The target is a bacterial GAF domain-containing protein.

Target sequence: MGDALAARYQALVRTLPADAAGLHALGLALRQDFGCDRATLFLKARHGVYVAIYAEGLEDMTLAVKPGEGLAGKAVQRRAAIVSNEAPYDPDALSRLRDHYSGYETHSVMVAPIPRLLRAPEGAVQLINKLTGPFTDDDLARLSAVANGLRGLRRFCRAPAENLWDPHLHRESSDGRAPADQAVLADHREG

Starting binder sequence: SEDEDDEDDLEGLENASPEHQELVRRMLRMYRKLKRKGLSKKEIIRRMRREFPDYDAEDYEELMQ

Predicted complex (target, then binder):
């Protein structure tokens, strides 16, 4: 069961167009396979930062996290999938920052790292708001299989990994804390 | 370049979950056992792929360094 799901996503990564349409098709497949409202795909960039190359609801913004920042950052740091079905009350979830900019209400989040054994994870896949009920242990196992199939996701971004992240867009929190608790959003929208 | 490679190398493995760390230890034990039996690197990789299908040859080769 997990093998078939991993193989399907590996085929998608290998065969879809390496552009925005291909990323959209991946996001749609994720939403349909898991019955959730939004998907986000992260890739590892330079300086240990993970940048969202696809983020439904934030298409004109840059979202980036360091290992340990938010659920996605914790998943890559721990090299383990994480689920939060009570995101508004979860101190590890960064939903308040994201929801502030978009007006979206995040209630459940599930994240899995795109795995490597010794090296840092290649990226992460995040699913937001399961449409019926909470994300389950079966969902988490399935997402881990999907994440294994997403190896090679870098194909969808032609820029070198060191150019995915601009440190000048990275903002410290107003209280002087390290950005471990803050995702960076930047508006790159063009007309 | 080489700065990106330094950042990719083994960074944060000590921060990985106990489950991930145990996986690495299990793979190391299997590698050592197969190496003591005299198996080639190619055959060890083939057996490791069968036992740990979530990873690939690049991962096993790093383990065998």
């Amino acid at each position: 069961m997990g093998d078939a799901l991993a193989a399907r996503y590996q085929a998608l990564v290998r065969t879809l167009p390496a552009d925005a349409a291909g990323l959209h098709a991946l996001g749609l497949a994720l939403r349909q396979d898991f019955g959730c409202d939004r998907a986000t795909l992260f890739l590892k960039a330079r300086h240990g930062v993970y940048v969202a190359i696809y983020a439904e609801g934030l298409e004109d913004m840059t979202l980036a996290v360091k290992p340990g920042e938010g659920l996605a950052g914790k998943a890559v740091q721990r090299r383990a999938a994480i689920v939060s079905n009570e995101a508004p009350y979860d101190p590890d979830a960064l939903s308040r920052l994201r929801d502030h900019y978009s007006g979206y209400e995040t209630h459940s989040v599930m994240v899995a790292p795109i795995p490597r054994l010794l090296r840092a994870p290649e990226g992460a896949v995040q699913l937001i708001n399961k449409l019926t009920g909470p994300f389950t242990d079966d969902d988490l196992a399935r997402l881990s299989a999907v994440a294994n199939g997403l190896r090679g996701l870098r194909r969808f971004c032609r820029a070198p990994a060191e150019n995915l992240w601009d440190p000048h867009l990275h903002r410290e929190s107003s209280d002087g804390r390290a950005p471990a608790d803050q995702a960076v959003l930047a508006d790159h929208r063009e007309g | 370049s080489e700065d990106e490679d330094d950042e990719d190398d083994l960074e944060g493995l000590e921060n990985a979950s106990p489950e991930h760390q145990e996986l690495v230890r299990r793979m190391l034990r299997m590698y050592r056992k197969l190496k003591r039996k005299g198996l080639s690197k190619k055959e060890i990789i083939r057996r490791m792929r069968r036992e740990f299908p979530d990873y690939d040859a690049e991962d096993y080769e790093e383990l065998m360094q």

All structures and binding effects described here were computed, not measured.

## Trial 1: Leu10 and His20

Changing the binder's leucine 10 to histidine and histidine 20 to valine made predicted binding far weaker. Leu10, in helix 1, had rested against target Leu118. His20, in helix 2, had packed against target Arg79 and Leu117 and hydrogen-bonded to the Leu117 backbone. Valine's side chain cannot make that bond, and histidine is a more polar partner for Leu118, so either substitution could have been responsible. The starting design remained the current lead.

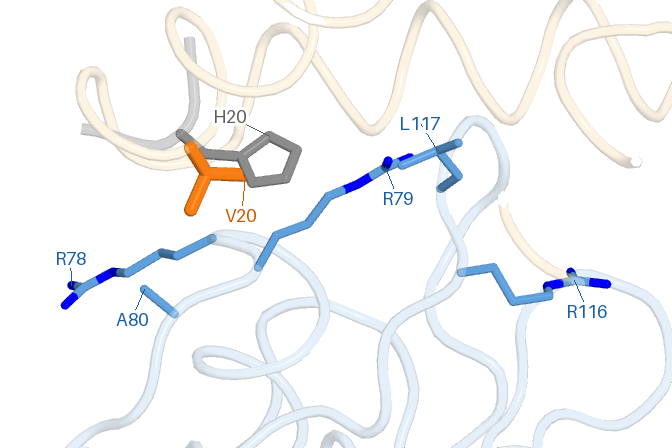
Histidine 20 to valine, with the old side chain gray, the new one orange, and target residues including Arg79 and Leu117 blue. These views use one predicted model apiece and draw its polar contacts as dashes; the discussion ignores those that don't recur across predictions.

## Trial 2: Tyr55

A single substitution, tyrosine 55 to glutamate, was predicted to be very damaging. From a binder loop, Tyr55 had lain against target Arg116 and Leu117, and without it the binder could not be placed reliably. An acid might seem a natural partner for arginine, but this site probably needed the ring's broad surface, and a charge would sit poorly beside leucine.

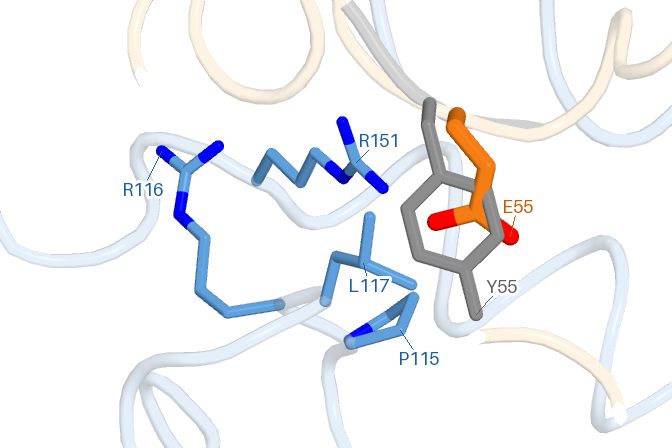
Tyrosine 55 to glutamate, overlaid on the earlier pose near target Pro115, Arg116, Leu117 and Arg151.

## Trial 3: Glu4 and His20

With glutamate 4 to aspartate and histidine 20 to asparagine, the design was predicted to bind far worse. Glu4, in helix 1, had no lasting contact with the target, making the loss of His20 the likelier cause. Asparagine can donate a hydrogen bond, but it may lack the reach and flat surface that let histidine engage both Arg79 and Leu117 on the target.

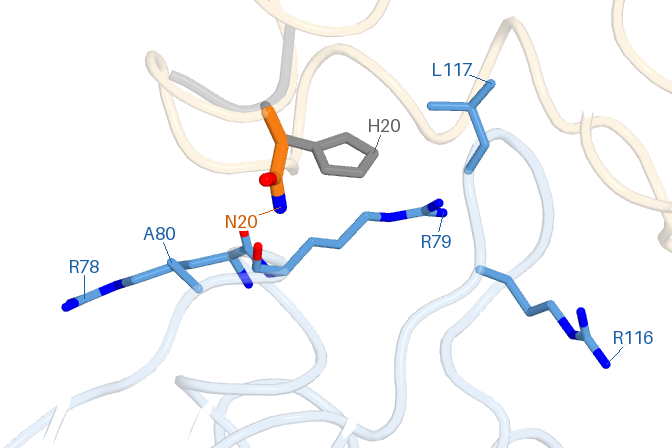
Histidine 20 to asparagine, overlaid on the earlier pose beside target Arg79 and Leu117.

## Trial 4: Glu7 and Ala16

Glutamate 7 to aspartate, together with alanine 16 to valine, was far inferior by the score. Glu7 in helix 1 had no consistent target partner, whereas the loop residue Ala16 had sat against target Arg79. Valine's branched side chain may have crowded a space suited to a methyl group, although the variant gave no dependable model in which to check this.

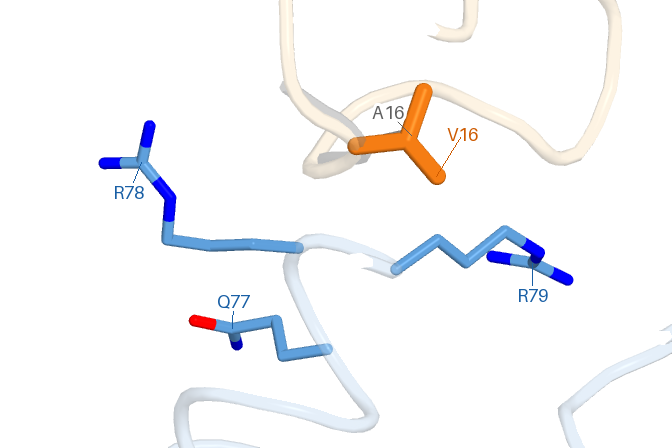
Alanine 16 to valine, with target Gln77, Arg78 and Arg79.

## Trial 5: Asp8 and Leu23

Aspartate 8 to threonine and leucine 23 to methionine were predicted to be harmless, but brought no gain and were not kept. Asp8, in helix 1, had only grazed target Lys44 and Ala120, while Leu23, in helix 2, had touched target Leu117. Neither replacement held a stable contact. The Leu23 contact therefore seemed dispensable, perhaps because several other binder residues also surrounded Leu117.

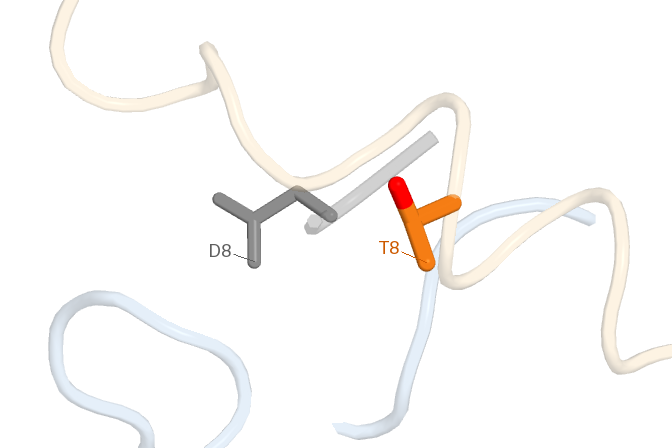
Aspartate 8 to threonine, with the old binder overlaid on the new pose and no target residue near enough to draw.

## Trial 6: Ser17 and Tyr55

Predicted binding was much weaker after changing serine 17 to lysine and tyrosine 55 to phenylalanine. The loop residue Ser17 had hydrogen-bonded to the backbone of target Arg78 through both its backbone and its side chain. Lysine removed the small hydroxyl and brought positive charge toward target Arg78 and Arg79. Phenylalanine kept the ring that had met target Arg116 and Leu117, but lacked tyrosine's hydroxyl. The effects could not be separated.

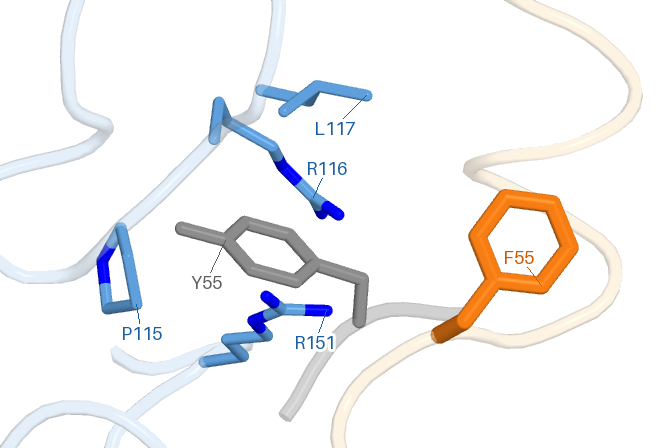
Tyrosine 55 to phenylalanine, overlaid on the earlier pose with target Pro115, Arg116, Leu117 and Arg151.

## Trial 7: Tyr55 and Leu63

Pairing tyrosine 55 to phenylalanine with leucine 63 to isoleucine was predicted to be very harmful. Leu63, in helix 4, had packed against target Leu117, and isoleucine's different branching may have spoiled that fit. Two poor results with Phe55 suggested that the tyrosine hydroxyl mattered, but phenylalanine was never tested alone, and Tyr55 had shown no hydrogen bond to the target that would explain this.

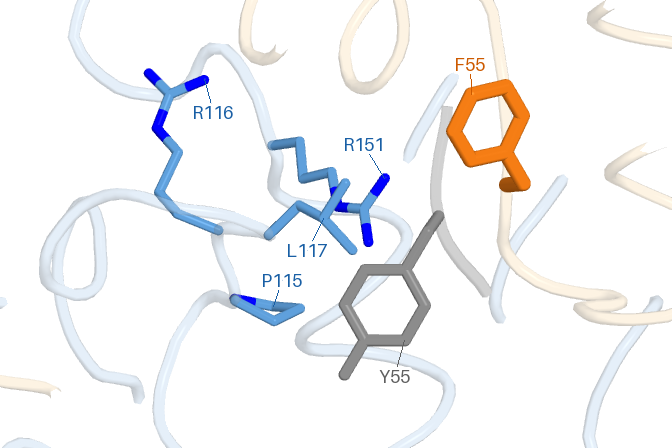
Tyrosine 55 to phenylalanine, beside target Pro115, Arg116, Leu117 and Arg151.

## Trial 8: Asn15 and Glu58

The variant carrying asparagine 15 to glutamine and glutamate 58 to tryptophan was predicted to bind worse. In the binder's loop, Gln15 kept the contact with target Gln77 and added a hydrogen bond. In helix 4, Trp58 gave up a salt bridge to target Arg119 and merely brushed target Glu122 and Gly152.

Target Arg116 also lost its contacts with binder Tyr55 and Asp59 and paired with Glu62, while binder Leu10 reached target Arg119. The losses around the arginines plausibly outweighed the gains.

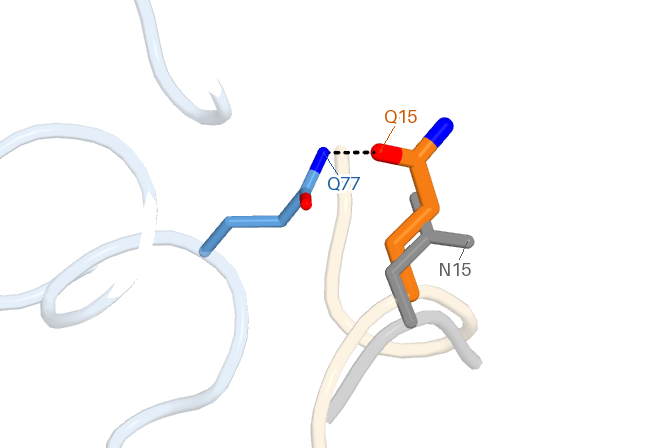
Asparagine 15 to glutamine, next to target Gln77.

## Trial 9: Glu58 and Glu62

Glutamate 58 to methionine and glutamate 62 to valine weakened predicted binding. Both helix 4 glutamates had formed salt bridges with target Arg119, and Glu62 had also packed against it. The variant's position on the target was uncertain, but nonpolar side chains cannot balance an arginine's charge, which probably accounted for the decline.

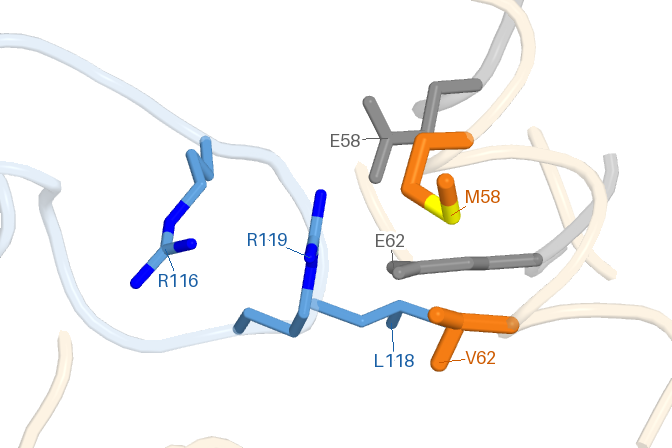
Glutamate 58 to methionine and glutamate 62 to valine, with target Arg116, Leu118 and Arg119.

## Trial 10: Ala16

On its own, alanine 16 to glutamate was predicted to be severely damaging. Alanine had fitted against target Arg79, and the chance of a salt bridge there did not yield a convincing complex. Taken with the valine variant, this suggested that the loop position had little room for a larger side chain, whatever its charge.

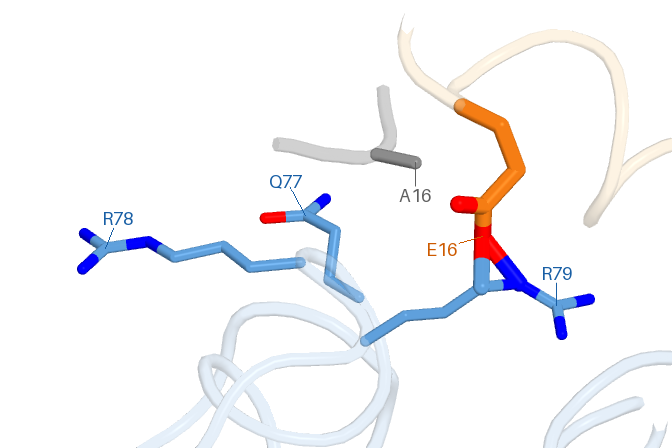
Alanine 16 to glutamate, near target Gln77, Arg78 and Arg79.

## Trial 11: Glu4 and Leu23

Glutamate 4 to lysine with leucine 23 to phenylalanine was far inferior to the current lead by the score. Position 23 had tolerated flexible methionine and the loss of its contact with target Leu117, so a rigid ring may instead have disturbed the packing nearby. Reversing the charge at position 4 could also have hurt near an arginine-rich site, even without direct contact.

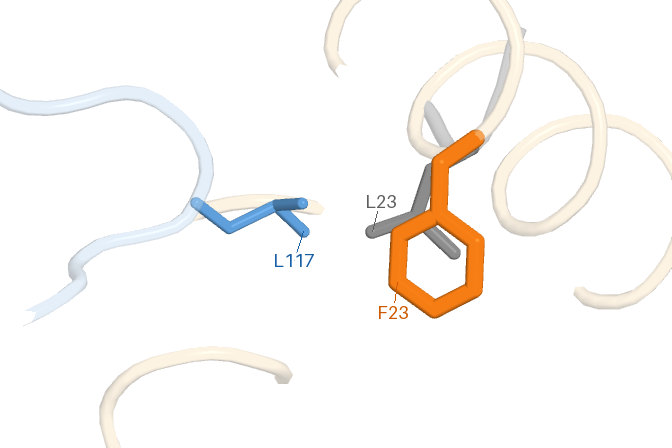
Leucine 23 to phenylalanine, overlaid on the earlier pose beside target Leu117.

## Trial 12: Gly12 and Asp54

Two loop substitutions, glycine 12 to lysine and aspartate 54 to methionine, were predicted to be tolerated, leaving the starting design as the current lead. Gly12 had only skimmed target Gln77 and Arg79, and Lys12 found no regular partner. Met54 lost the contact with target Asn148 but kept a hydrogen bond to target Arg151, presumably because that bond used the binder's backbone. Elsewhere, binder Asp56 gained packing against Arg151, and Leu23 lost touch with target Leu117.

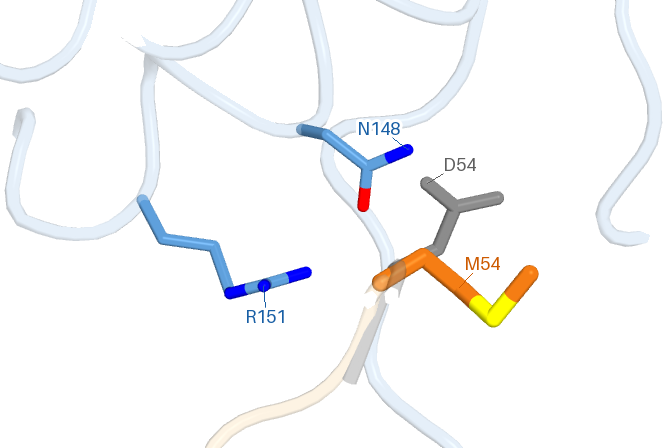
Aspartate 54 to methionine, with target Asn148 and Arg151.

## Trial 13: Asp54 and Glu62

With aspartate 54 to serine and glutamate 62 to aspartate, the design was predicted to bind better and became the current lead. Ser54, like methionine, kept the backbone bond to target Arg151 and lost the Asn148 contact. Asp62 preserved the salt bridge and packing with target Arg119, and added a salt bridge to Arg116 and packing against Leu118. Binder Leu10 and Glu58 also gained contacts with Arg119 and Arg116, respectively.

The shorter acid may have fitted this target loop more snugly, although neither substitution was tested alone.

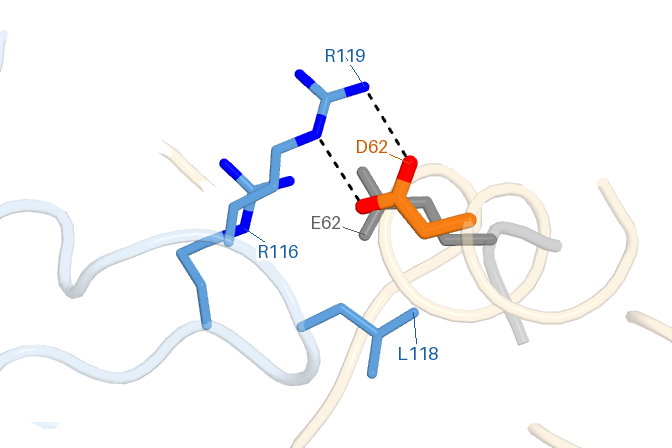
Glutamate 62 to aspartate, among target Arg116, Leu118 and Arg119.

## Trial 14: Asp9

Aspartate 9 to lysine was predicted to be advantageous and was carried forward. In the preceding design's model, Asp9 of helix 1 had formed a salt bridge with target Lys44, packed against Arg119 and shared a backbone hydrogen bond with Ala120. Lys9 made only glancing contact with target Leu118. Binder Leu10 also lost its packing against Leu118 and Arg119, as did Glu58 against Arg116. These contact changes did not explain the improvement.

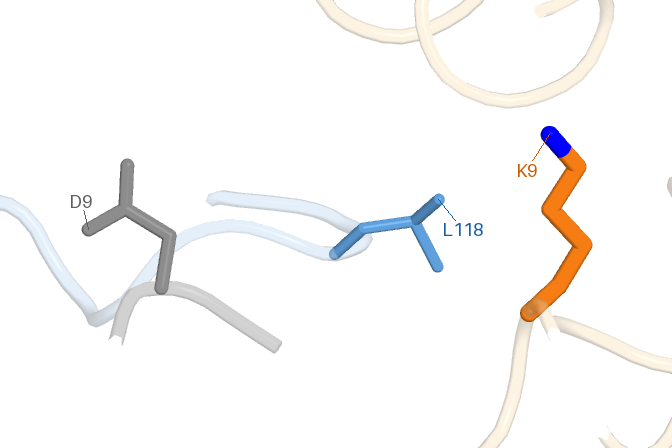
Aspartate 9 to lysine near target Leu118, with the old binder overlaid on the new pose.

## Trial 15: Glu58 and Asp59

Changing glutamate 58 to glycine and aspartate 59 to glycine left predicted binding far weaker, and the pair was not kept. Glu58 had formed salt bridges with target Arg116 and Arg119. Asp59 had paired with Arg116, packed against target Leu117 and hydrogen-bonded to its backbone. Glycine offers no side chain for these roles, and adjacent glycines may also have loosened helix 4.

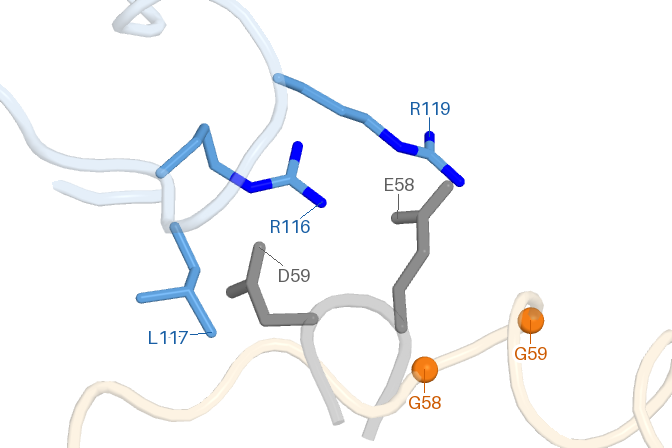
Glutamate 58 and aspartate 59 to glycine, overlaid on the earlier pose with target Arg116, Leu117 and Arg119.

## Trial 16: Asn15 and Ser17

Asparagine 15 to aspartate and serine 17 to glutamine were predicted to be helpful, and both entered the current lead. Asp15 still rested against target Gln77, and its charge may have suited the neighboring arginines. Gln17 kept the backbone pairing with target Arg78, while adding a hydrogen bond to the Arg79 backbone and packing against Ala80. Its longer, neutral side chain plausibly reached farther along the target loop, but either substitution could have supplied the gain.

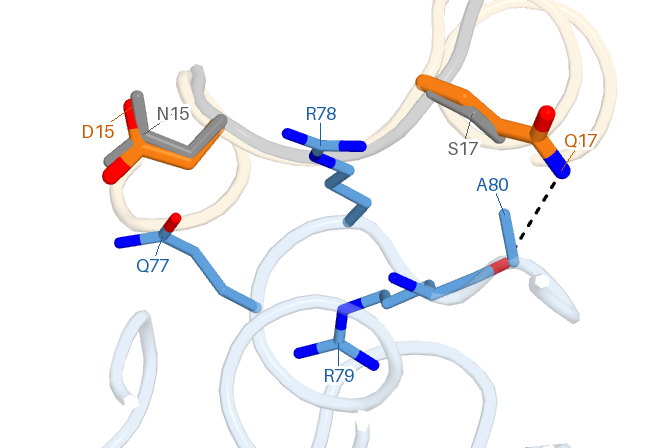
Serine 17 to glutamine and asparagine 15 to aspartate, with target Gln77, Arg78, Arg79 and Ala80.

## What the predictions favor

The best design came from trial 16. It carried Lys9, Asp15, Gln17, Ser54 and Asp62, and was predicted to bind far better than the starting design.

Final binder sequence: SEDEDDEDKLEGLEDAQPEHQELVRRMLRMYRKLKRKGLSKKEIIRRMRREFPSYDAEDYEDLMQ

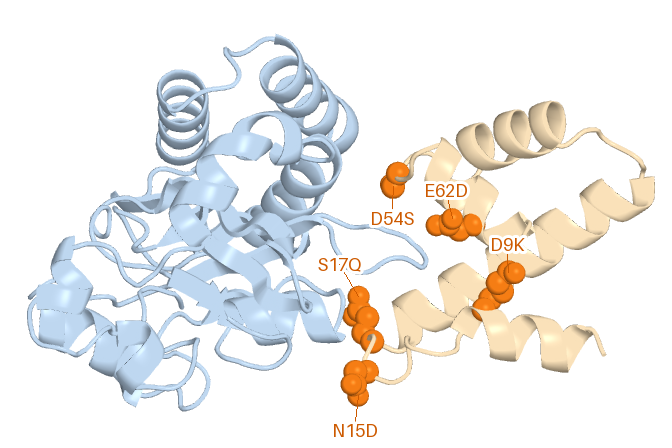
The whole final complex, with the target pale blue, the binder pale orange, and side chains that differ from the start as orange spheres.

The predictions favored enclosing target Leu117 and Leu118 with rings and nonpolar side chains, supplied by binder His20, Val24, Met27, Tyr55 and Leu63, with His20 and Asp59 also bonding to the Leu117 backbone. Around this patch they favored acids: binder Asp56 for target Arg151, and Glu58, Asp59 and Asp62 for target Arg116 and Arg119. Along target Gln77 to Ala80, they favored a small alanine at binder position 16, flanked by aspartate and glutamine. Binder position 54, which bonded through its backbone, accepted varied side chains.

The predictions argued against replacing binder His20 or Tyr55, enlarging Ala16, placing a bulky ring at position 23, or stripping the acids from helix 4. Of these cautions, only those against glutamate at positions 16 and 55 rested on single substitutions.